Interviewer: The target is the medium/long-chain acyl-CoA thioesterase YigI from Planctomycetota, possibly one domain of it, with the sequence MRIYDFLGIRVDSAGGRKARLRLPWRPELTQPLGYVHGGIIATLADAAAGWALFPEVERAEGCTTLQMQVNFLAPVVKTDMVAVAKIVRLGRTTALMDVEVKTGRTLCAKALVTYHIKR
The binder is a nanobody of 118 residues, numbered straight along the chain rather than by an antibody scheme, and it starts as QVQLQESGGGLVQAGGSLRLSCAASGTISDFDVMGWYRQAPGKERELVAGILSDGVTLYADSVKSRFTISRDNAKNTVYLQMNSLKPEDTAVYYCAAYYMGSDFKIYWGQGTQVTVSS

Folding the sequences together gives this model.
């Protein structure tokens, strides 16, 4: 089972060096204090980065996440998340994406995600 | 291994239509995204259209409303219906198929020529 289908991650749009993804809230996504687990938020951010990048690579065999830094800025409690990723830099062998994760108007995480582009 | 076979290219007059097909074969057949890129002479390859396994479609602005992507999951085939063709649509069209995740894997077809005469 692919992790995005398992978690319920949905793609709203991708293209123009951006992507918008959403993850509907479910109790299975939470840690013991009732917050959505930080690992789930990180997974959503990484997915959004990949979806922003995939339309922009050509003559590549694929891409892999090389590094991700995530700052968790607010807890997520019983609310859906939306991630918007934008390509900051697209090079021959690496790409850097900036991801903002929000619940409603609240910024709950900010990530920088670097992908390796295998050519 | 995966092979992508494009068909349906050719010469067509401006205003005409073509339907491209891309059939995937091999040991892996449940791609997350299938789609089409094109490369005109002297230009970089660009995304034309993509379709996700859940039916969500993506289009380049330049082809929106004129092109329609569809997928037949039983045949593991993606189609690009190209209507109202313009000379600027002339390019080699490449099929692509993707496994998506934090890492993604891309498979490419060999390309099919589309030429739109004025």
């Amino acid at each position: 089972m692919r992790i995005y289908d398992f978690l319920g991650i949905r793609v709203d749009s991708a293209g123009g060096r951006k992507a918008r993804l959403r993850l509907p809230w479910r109790p299975e996504l939470t840690q013991p204090l009732g917050y959505v687990h930080g690992g789930i938020i990180a997974t959503l951010a990484d997915a959004a980065a990949g979806w922003a990048l995939f339309p922009e690579v050509e003559r590549a065999e694929g891409c892999t996440t090389l590094q991700m830094q995530v700052n968790f800025l607010a807890p997520v409690v019983k609310t859906d998340m939306v991630a918007v990723a934008k390509i900051v830099r697209l090079g021959r062998t690496t790409a850097l994406m900036d991801v903002e994760v929000k619940t409603g108007r609240t910024l709950c995480a900010k990530a920088l995600v670097t992908y390796h582009i295998k050519r | 291994q995966v092979q992508l076979q494009e068909s349906g290219g050719g010469l067509v007059q401006a205003g005409g239509s073509l339907r491209l097909s891309c059939a995937a074969s091999g040991t892996i057949s449940d791609f997350d995204v299938m789609g089409w890129y094109r490369q005109a002479p002297g230009k970089e390859r660009e995304l034309v259209a993509g379709i996700l396994s859940d039916g969500v479609t993506l289009y380049a602005d330049s082809v929106k409303s004129r092109f329609t992507i569809s997928r037949d999951n039983a045949k593991n085939t993606v189609y690009l219906q190209m209507n109202s063709l313009k000379p600027e649509d002339t390019a080699v069209y490449y099929c692509a198929a993707y496994y998506m995740g934090s890492d993604f894997k891309i498979y490419w077809g060999q390309g099919t020529q589309v030429t739109v005469s004025s």
Where on the target does it sit?

Designer: On a patch centered on a helix that presents Trp51 and Phe54. Around it lie the target's first residues, including Tyr4, a strand with Val11 and Ala14, a loop with Glu58 and Arg59, and the strand from Glu61 to Thr65. The binder's Val33 (CDR1), Leu58 (CDR2) and Met100 and Phe104 (CDR3) all reach the oily helix. The backbone of CDR3 also pairs with the target strand at Glu61 and Cys63. The structures are computed, and so is every verdict of better, worse or unchanged; nothing here is measured, and whether any design binds is unknown.

Interviewer: The first step is Gly101Ser, in the middle of CDR3. How does it fare?

Designer: It ranks lower, so the starting design remains the parent. In the parent, the backbone of the binder's Gly101 hydrogen-bonds to the target's Tyr4. The model of the variant is too uncertain to show what replaces that. Perhaps even serine's small side chain is more than this spot accommodates.

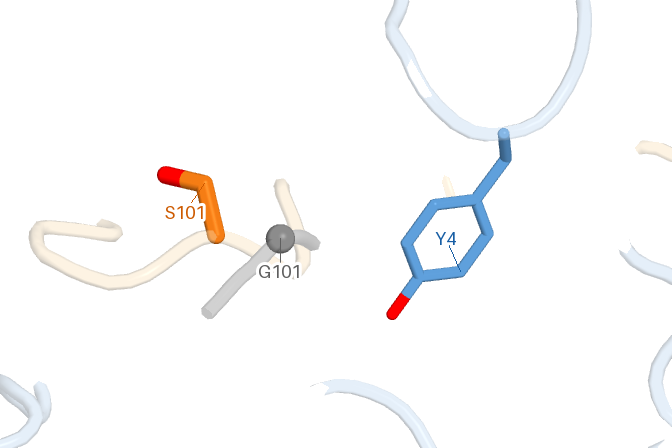
Gly101Ser beside the target's Tyr4, with the old side chain in gray, the new one in orange and the target's residues in blue. The close-ups each come from a single predicted structure, whose polar contacts are dashed; the discussion ignores those that don't recur across predictions.

Interviewer: Next door in CDR3, the following step is Met100Tyr. Does the aromatic ring help or hurt?

Designer: It is predicted to be strongly harmful, and the parent stays. Met100 lies against the target's Trp51 and Phe54 in the parent, while the tyrosine variant gives no pose worth reading. A likely reason is that a bulkier ring with a polar hydroxyl suits this oily spot less than methionine's slim chain.

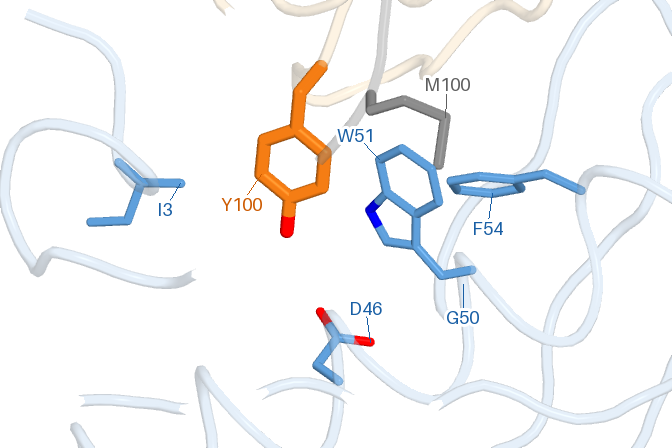
Met100Tyr near the target's Ile3, Asp46, Gly50, Trp51 and Phe54.

Interviewer: Phe104Leu comes next, further along CDR3.

Designer: By the score it is inferior, and the parent is kept. The binder's Phe104 touches a broad set of target residues, among them Leu53, Phe54, Val57 and Tyr115, and its backbone pairs with Cys63. Leucine is smaller and could fill less of that space, but the variant's pose is too unsure to confirm it.

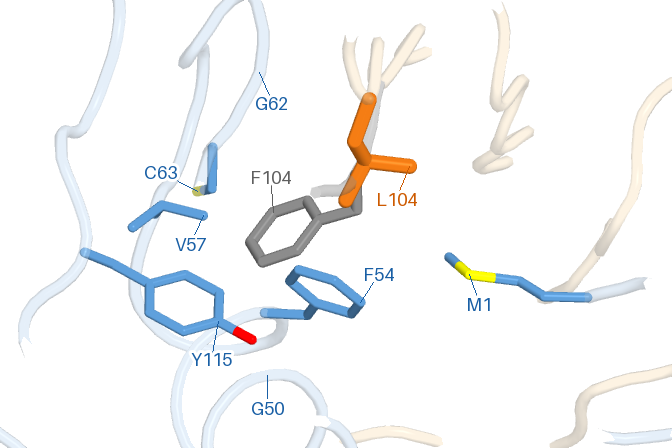
Phe104Leu among the target's Met1, Gly50, Phe54, Val57, Gly62, Cys63 and Tyr115.

Interviewer: The next step moves to CDR2, with Leu52Trp.

Designer: This one is computed to be unfavorable, so the parent is unchanged. Leu52 sits on the target's Val11 and Trp51. No reliable placement emerges for the tryptophan, and its much greater size may simply be too much here.

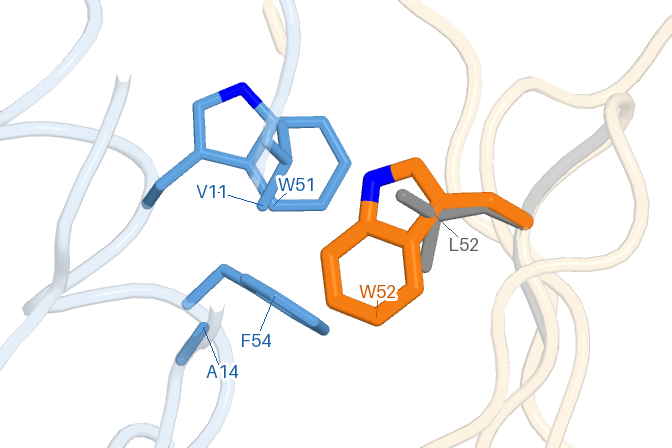
Leu52Trp, laid onto the parent's pose, near the target's Val11, Ala14, Trp51 and Phe54.

Interviewer: Back in CDR3, at its start, the step is Tyr98Leu.

Designer: It ranks higher and becomes the new parent. Both side chains rest on the target's Phe54, so the main contact survives. Elsewhere, the binder's Ile106 loses its contact with Glu61, and Trp108 loses Glu58. The contact list therefore doesn't account for the gain; swapping a polar hydroxyl for a purely oily side chain beside Phe54 may be part of it.

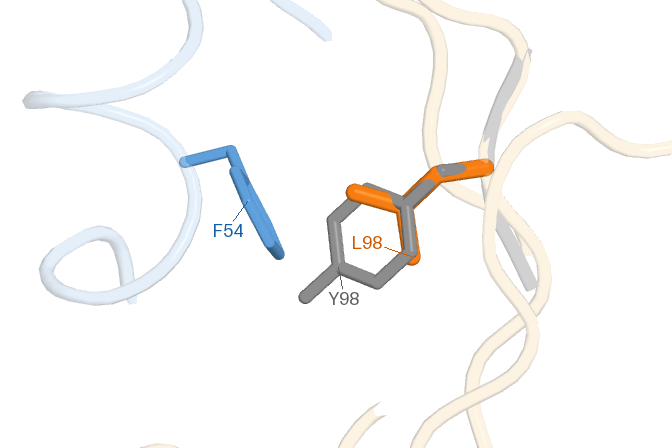
Tyr98Leu against the target's Phe54.

Interviewer: Now Asp54Gln, in CDR2, which removes a negative charge.

Designer: The result is inferior by the score, and the Tyr98Leu design stays the parent. Asp54 has no steady partner on the target, and Gln54 only grazes Asp5. The whole binder shifts, though. The side chain of its Tyr37 gives up a hydrogen bond to the backbone of Phe54, while its Glu44 picks up contacts with Gly16 and Arg17. Losing the tie to the central helix may cost more than the new contacts at the edge return.

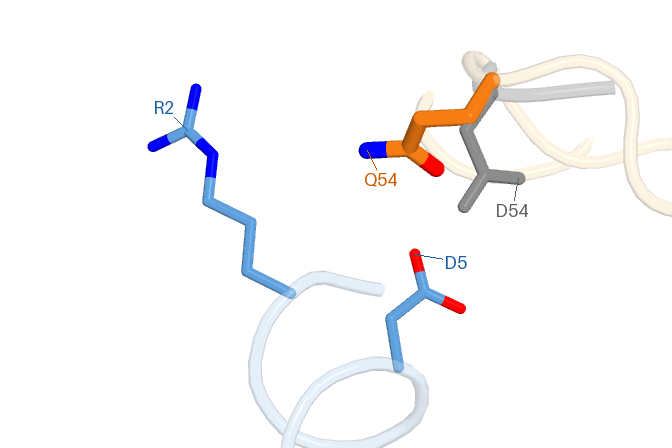
Asp54Gln near the target's Arg2 and Asp5, with the parent laid onto the variant's pose.

Interviewer: Position 52 in CDR2 comes up again, this time as Leu52Thr.

Designer: Here the replacement is predicted to be helpful, and it is carried forward as the parent. Threonine keeps the contact with the target's Trp51 but drops the one with Val11. On contacts alone that looks like a loss. Taken with the tryptophan result, it suggests that a compact side chain fits better here than a large one.

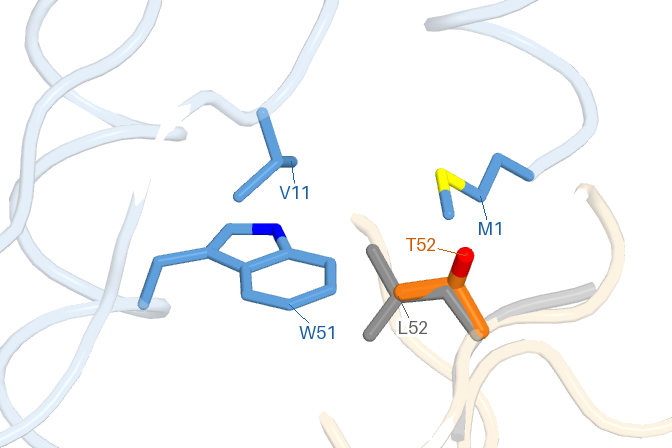
Leu52Thr near the target's Met1, Val11 and Trp51.

Interviewer: Then Asp103Asn, in CDR3: nearly the same shape, without the charge.

Designer: It is predicted to be harmless, ranking about level, and the parent does not change. Aspartate and asparagine both lie against the target's Thr64. That neighbor is uncharged, which may be why the binder's charge matters little.

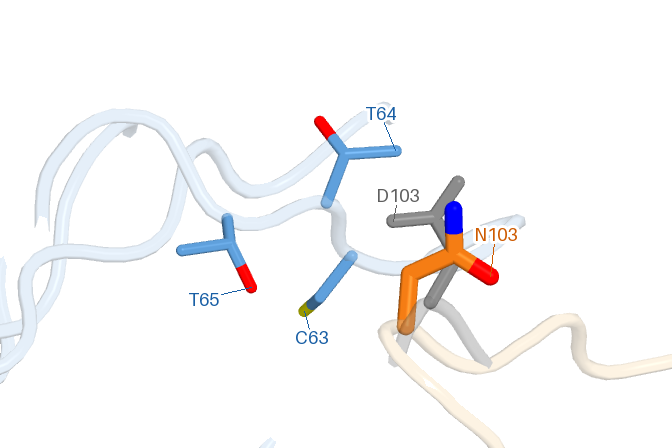
Asp103Asn near the target's Cys63, Thr64 and Thr65.

Interviewer: Phe104 gets another try, now as Phe104Ile.

Designer: There is no real difference in rank, and the parent, still with Phe104, is retained. Isoleucine touches only the target's Gly50 and Cys63, far fewer residues than phenylalanine does, but keeps the backbone pairing with Cys63. Around it, the backbone of Ser102 gains hydrogen bonds to Thr64 and Thr65 and loses one to Tyr115, while Gly101 loses its bond to Tyr4. These gains and losses may roughly cancel.

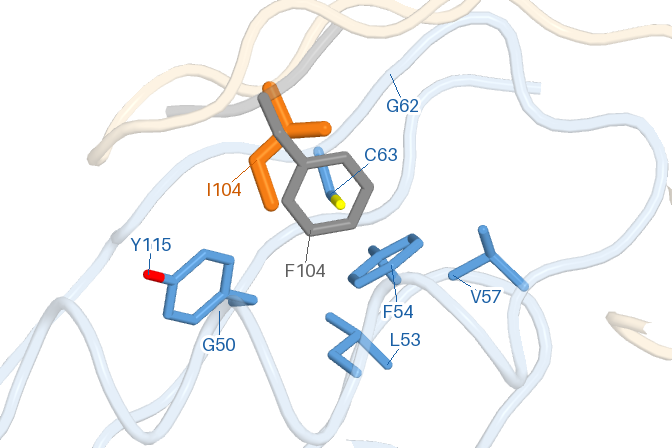
Phe104Ile among the target's Gly50, Leu53, Phe54, Val57, Gly62, Cys63 and Tyr115.

Interviewer: In CDR1, the step is Val33Phe.

Designer: It ranks far lower, and the parent holds. Val33 nestles against the target's Trp51 and Phe54. The phenylalanine version has no dependable pose, and the likeliest objection is size: a large ring where a small side chain already fits.

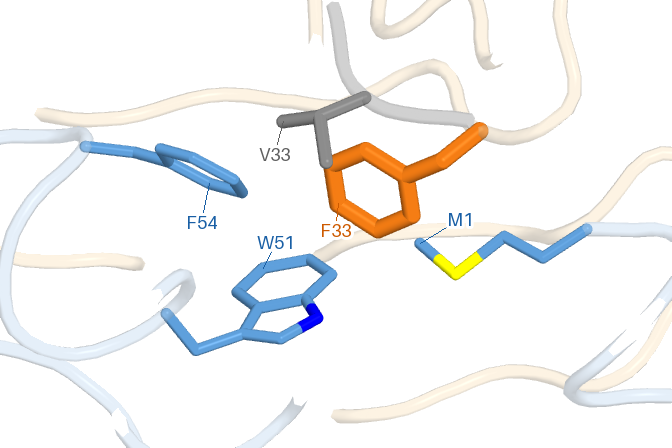
Val33Phe near the target's Met1, Trp51 and Phe54.

Interviewer: Leu58Asn follows, at the far end of CDR2.

Designer: This is computed to be highly unfavorable, so the parent remains. Leu58 lies over the target's Ser13, Ala14 and Phe54. No trustworthy contacts can be read for asparagine, but a polar side chain is probably a poor match for Ala14 and Phe54.

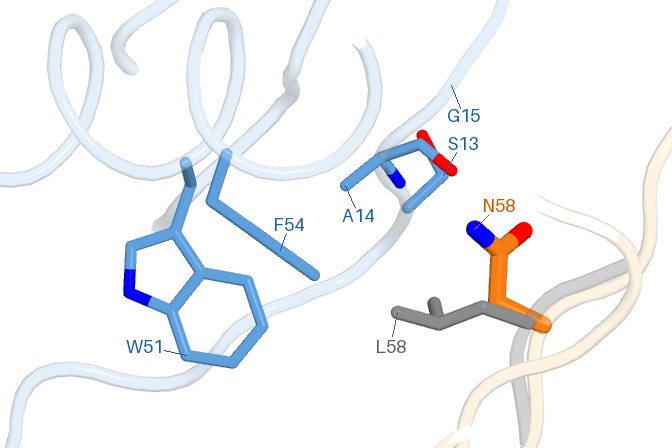
Leu58Asn, laid onto the parent's pose, near the target's Ser13, Ala14, Gly15, Trp51 and Phe54.

Interviewer: Met100 returns too, as Met100Glu.

Designer: A large drop in rank, and the parent stands. Methionine's partners are again the target's Trp51 and Phe54, and the glutamate variant yields no firm pose. Placing a negative charge against two aromatic, largely oily side chains is the probable fault.

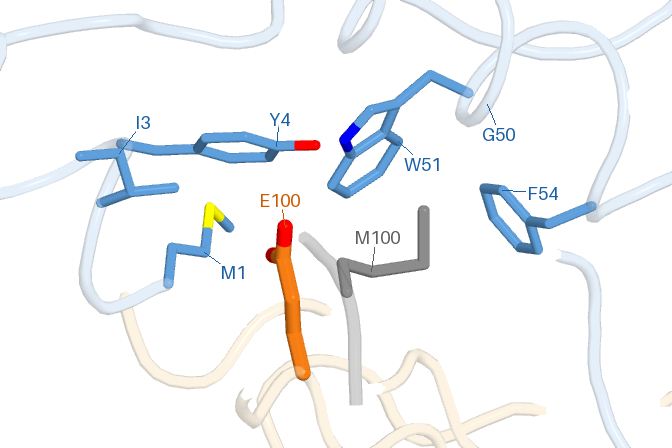
Met100Glu, laid onto the parent's pose, near the target's Met1, Ile3, Tyr4, Gly50, Trp51 and Phe54.

Interviewer: What about Lys105Gly, late in CDR3?

Designer: It is predicted to be very harmful, and the parent is kept. Locally almost nothing changes: lysine and glycine alike make only marginal contact with the target's Glu61 and Gly62. The visible losses are at a distance, where the binder's Val33 leaves Phe54, Thr52 leaves Trp51 and Leu58 leaves Ser13. Removing a positive charge near Glu61 may contribute, but the contacts don't show why the drop is so large.

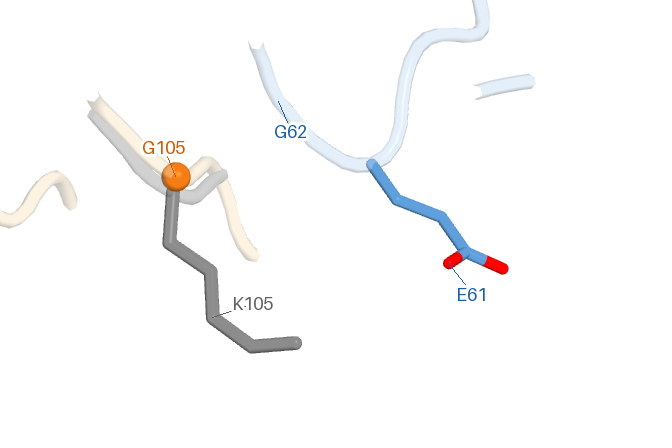
Lys105Gly near the target's Glu61 and Gly62.

Interviewer: The next step makes three replacements at once: Asp54Gln in CDR2, with Asp103Asn and Ile106Tyr in CDR3.

Designer: Together they rank higher, and the triple variant is the new parent. The largest change in contacts is at 106. Ile106 offers only its backbone pairing with the target's Glu61; Tyr106 keeps that, lies against Phe54, Ala60, Glu61 and Gly62, and hydrogen-bonds through its side chain to the backbone of Phe54. Gln54 gains a hydrogen bond to the backbone of Ile9, and Asn103 stays on Thr64. Against that, Gly101 loses its bond to Tyr4. A large, partly polar ring seems well suited to position 106, but Ile106Tyr is never tried alone, so the credit stays shared.

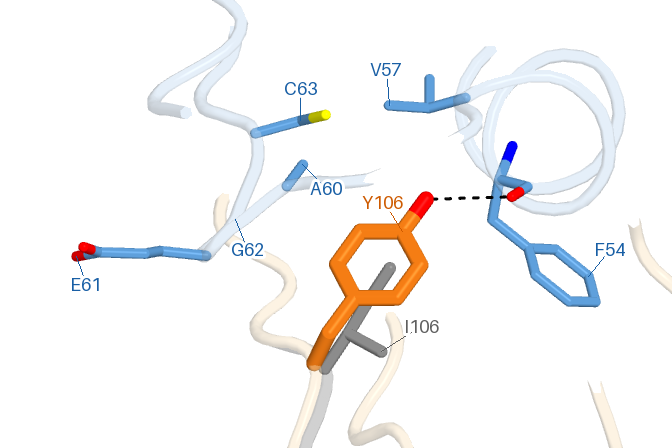
Ile106Tyr near the target's Phe54, Val57, Ala60, Glu61, Gly62 and Cys63.

Interviewer: Another triple, all in CDR3: Met100Ile, Ser102Asn and Asn103Val.

Designer: As a set they are far inferior by the score, and the parent is untouched. Ile100 keeps the target's Trp51 and Phe54 but leaves Gly50. Asn102 retains one backbone hydrogen bond to Thr65 and loses another, while Val103 still meets Thr64. The binder's Tyr106 also slips off Glu61 and Gly62. Those losses may matter, but which replacement does the damage can't be told.

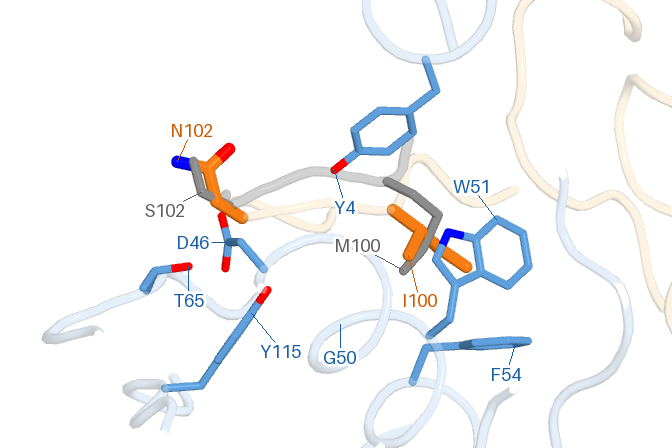
Met100Ile and Ser102Asn near the target's Tyr4, Asp46, Gly50, Trp51, Phe54, Thr65 and Tyr115.

Interviewer: CDR1 again, with the milder Val33Leu.

Designer: Even so, it ranks far lower, and the parent survives. Leu33 holds the same two target residues as valine, Trp51 and Phe54. Other ties go: the binder's Asp32 loses Met1, and Trp108 loses its side chain's hydrogen bond to the backbone of Ala60. With phenylalanine failing here as well, the extra size is again a plausible cause.

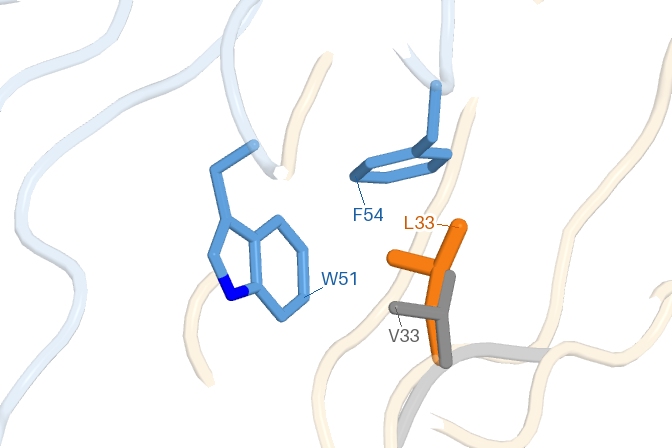
Val33Leu against the target's Trp51 and Phe54.

Interviewer: Phe104Ile is now repeated, this time on the parent that carries Tyr106.

Designer: In this setting the replacement is computed to be favorable, and it joins the parent. Isoleucine gives up the target's Leu53 and Phe54 but keeps Gly50, Cys63 and Tyr115, along with the backbone pairing to Cys63. The binder's Leu58 regains Ser13, and Asn103 lets go of Thr64. The same replacement is neutral in the earlier parent, so its value seems to depend on its surroundings, and the contacts don't say exactly how.

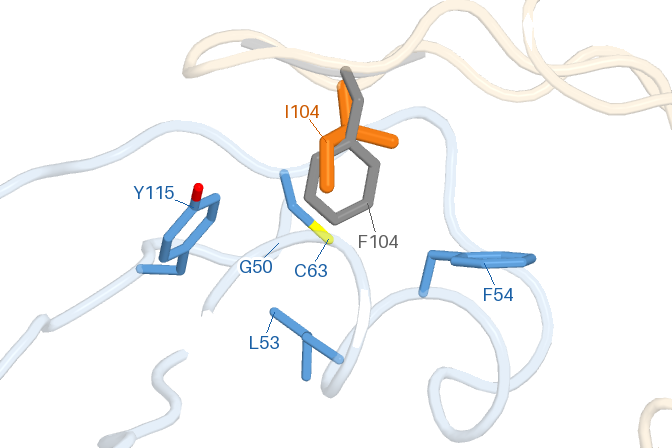
Phe104Ile near the target's Gly50, Leu53, Phe54, Cys63 and Tyr115.

Interviewer: And Ser53Trp, in CDR2, beside the threonine at 52?

Designer: It is superior by the score and becomes the parent. Ser53 scarcely meets the target's Met1. Trp53 covers Arg2, Tyr4, Asp5 and Trp51, and its side chain hydrogen-bonds to Asp5. In CDR1, the backbones of Ser29, Asp30 and Phe31 gain hydrogen bonds to Arg2, while Asp32 loses Met1 and Gln54 loses Asp5. A large aromatic side chain probably succeeds here by covering surface that serine leaves bare.

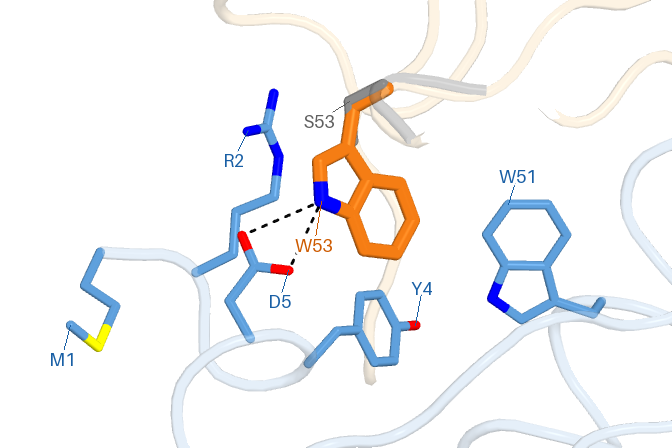
Ser53Trp near the target's Met1, Arg2, Tyr4, Asp5 and Trp51.

Interviewer: Which design ends up best overall?

Designer: The last parent, computed to be far superior to the start and modelled with a confident interface. It carries Leu52Thr, Ser53Trp, Asp54Gln, Tyr98Leu, Asp103Asn, Phe104Ile and Ile106Tyr, and its sequence is QVQLQESGGGLVQAGGSLRLSCAASGTISDFDVMGWYRQAPGKERELVAGITWQGVTLYADSVKSRFTISRDNAKNTVYLQMNSLKPEDTAVYYCAALYMGSNIKYYWGQGTQVTVSS

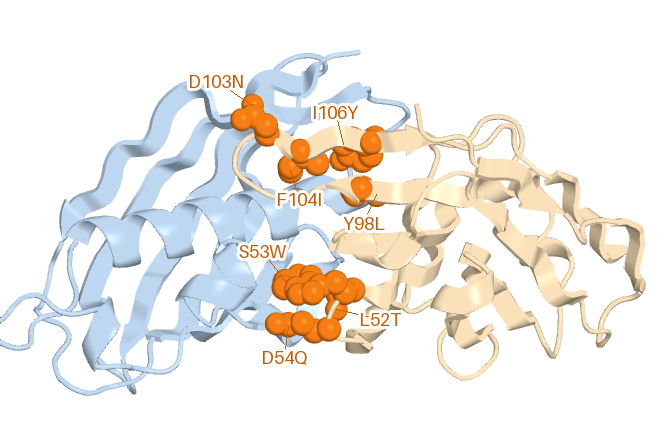
The whole final complex, with the target in pale blue, the binder in pale orange and the side chains that differ from the start as orange spheres.

Interviewer: So what does this target want from a binder?

Designer: Above all, the predictions favor a close, oily fit over the target's Trp51 and Phe54. Binder position 33 prefers small valine; leucine and phenylalanine both rank far lower. Position 100 favors methionine: tyrosine and glutamate fare badly, and isoleucine appears only in a losing triple. Position 58 favors leucine over polar asparagine, and position 98 takes leucine over tyrosine.

In CDR2, the neighbors differ. Position 52 favors compact threonine over leucine, with tryptophan worse than leucine, whereas position 53 welcomes tryptophan, which reaches the target's Arg2 and Asp5.

Along the target strand from Glu61 to Thr65, the predictions favor keeping CDR3's backbone pairing. Tyrosine at 106 looks promising, though it is tested only in company. At 104, isoleucine is neutral or helpful depending on the parent, while leucine ranks lower in the starting design. Asparagine at 103 is harmless alone, and glutamine at 54 is unfavorable alone yet part of a winning triple.

What to avoid, on these predictions, is added bulk at 33, charge at 100, polarity at 58, and glycine at 105. Serine at 101 also ranks lower. A contact count is a poor guide by itself: Leu52Thr loses a contact and ranks higher, while Val33Leu keeps both of its own and ranks far lower.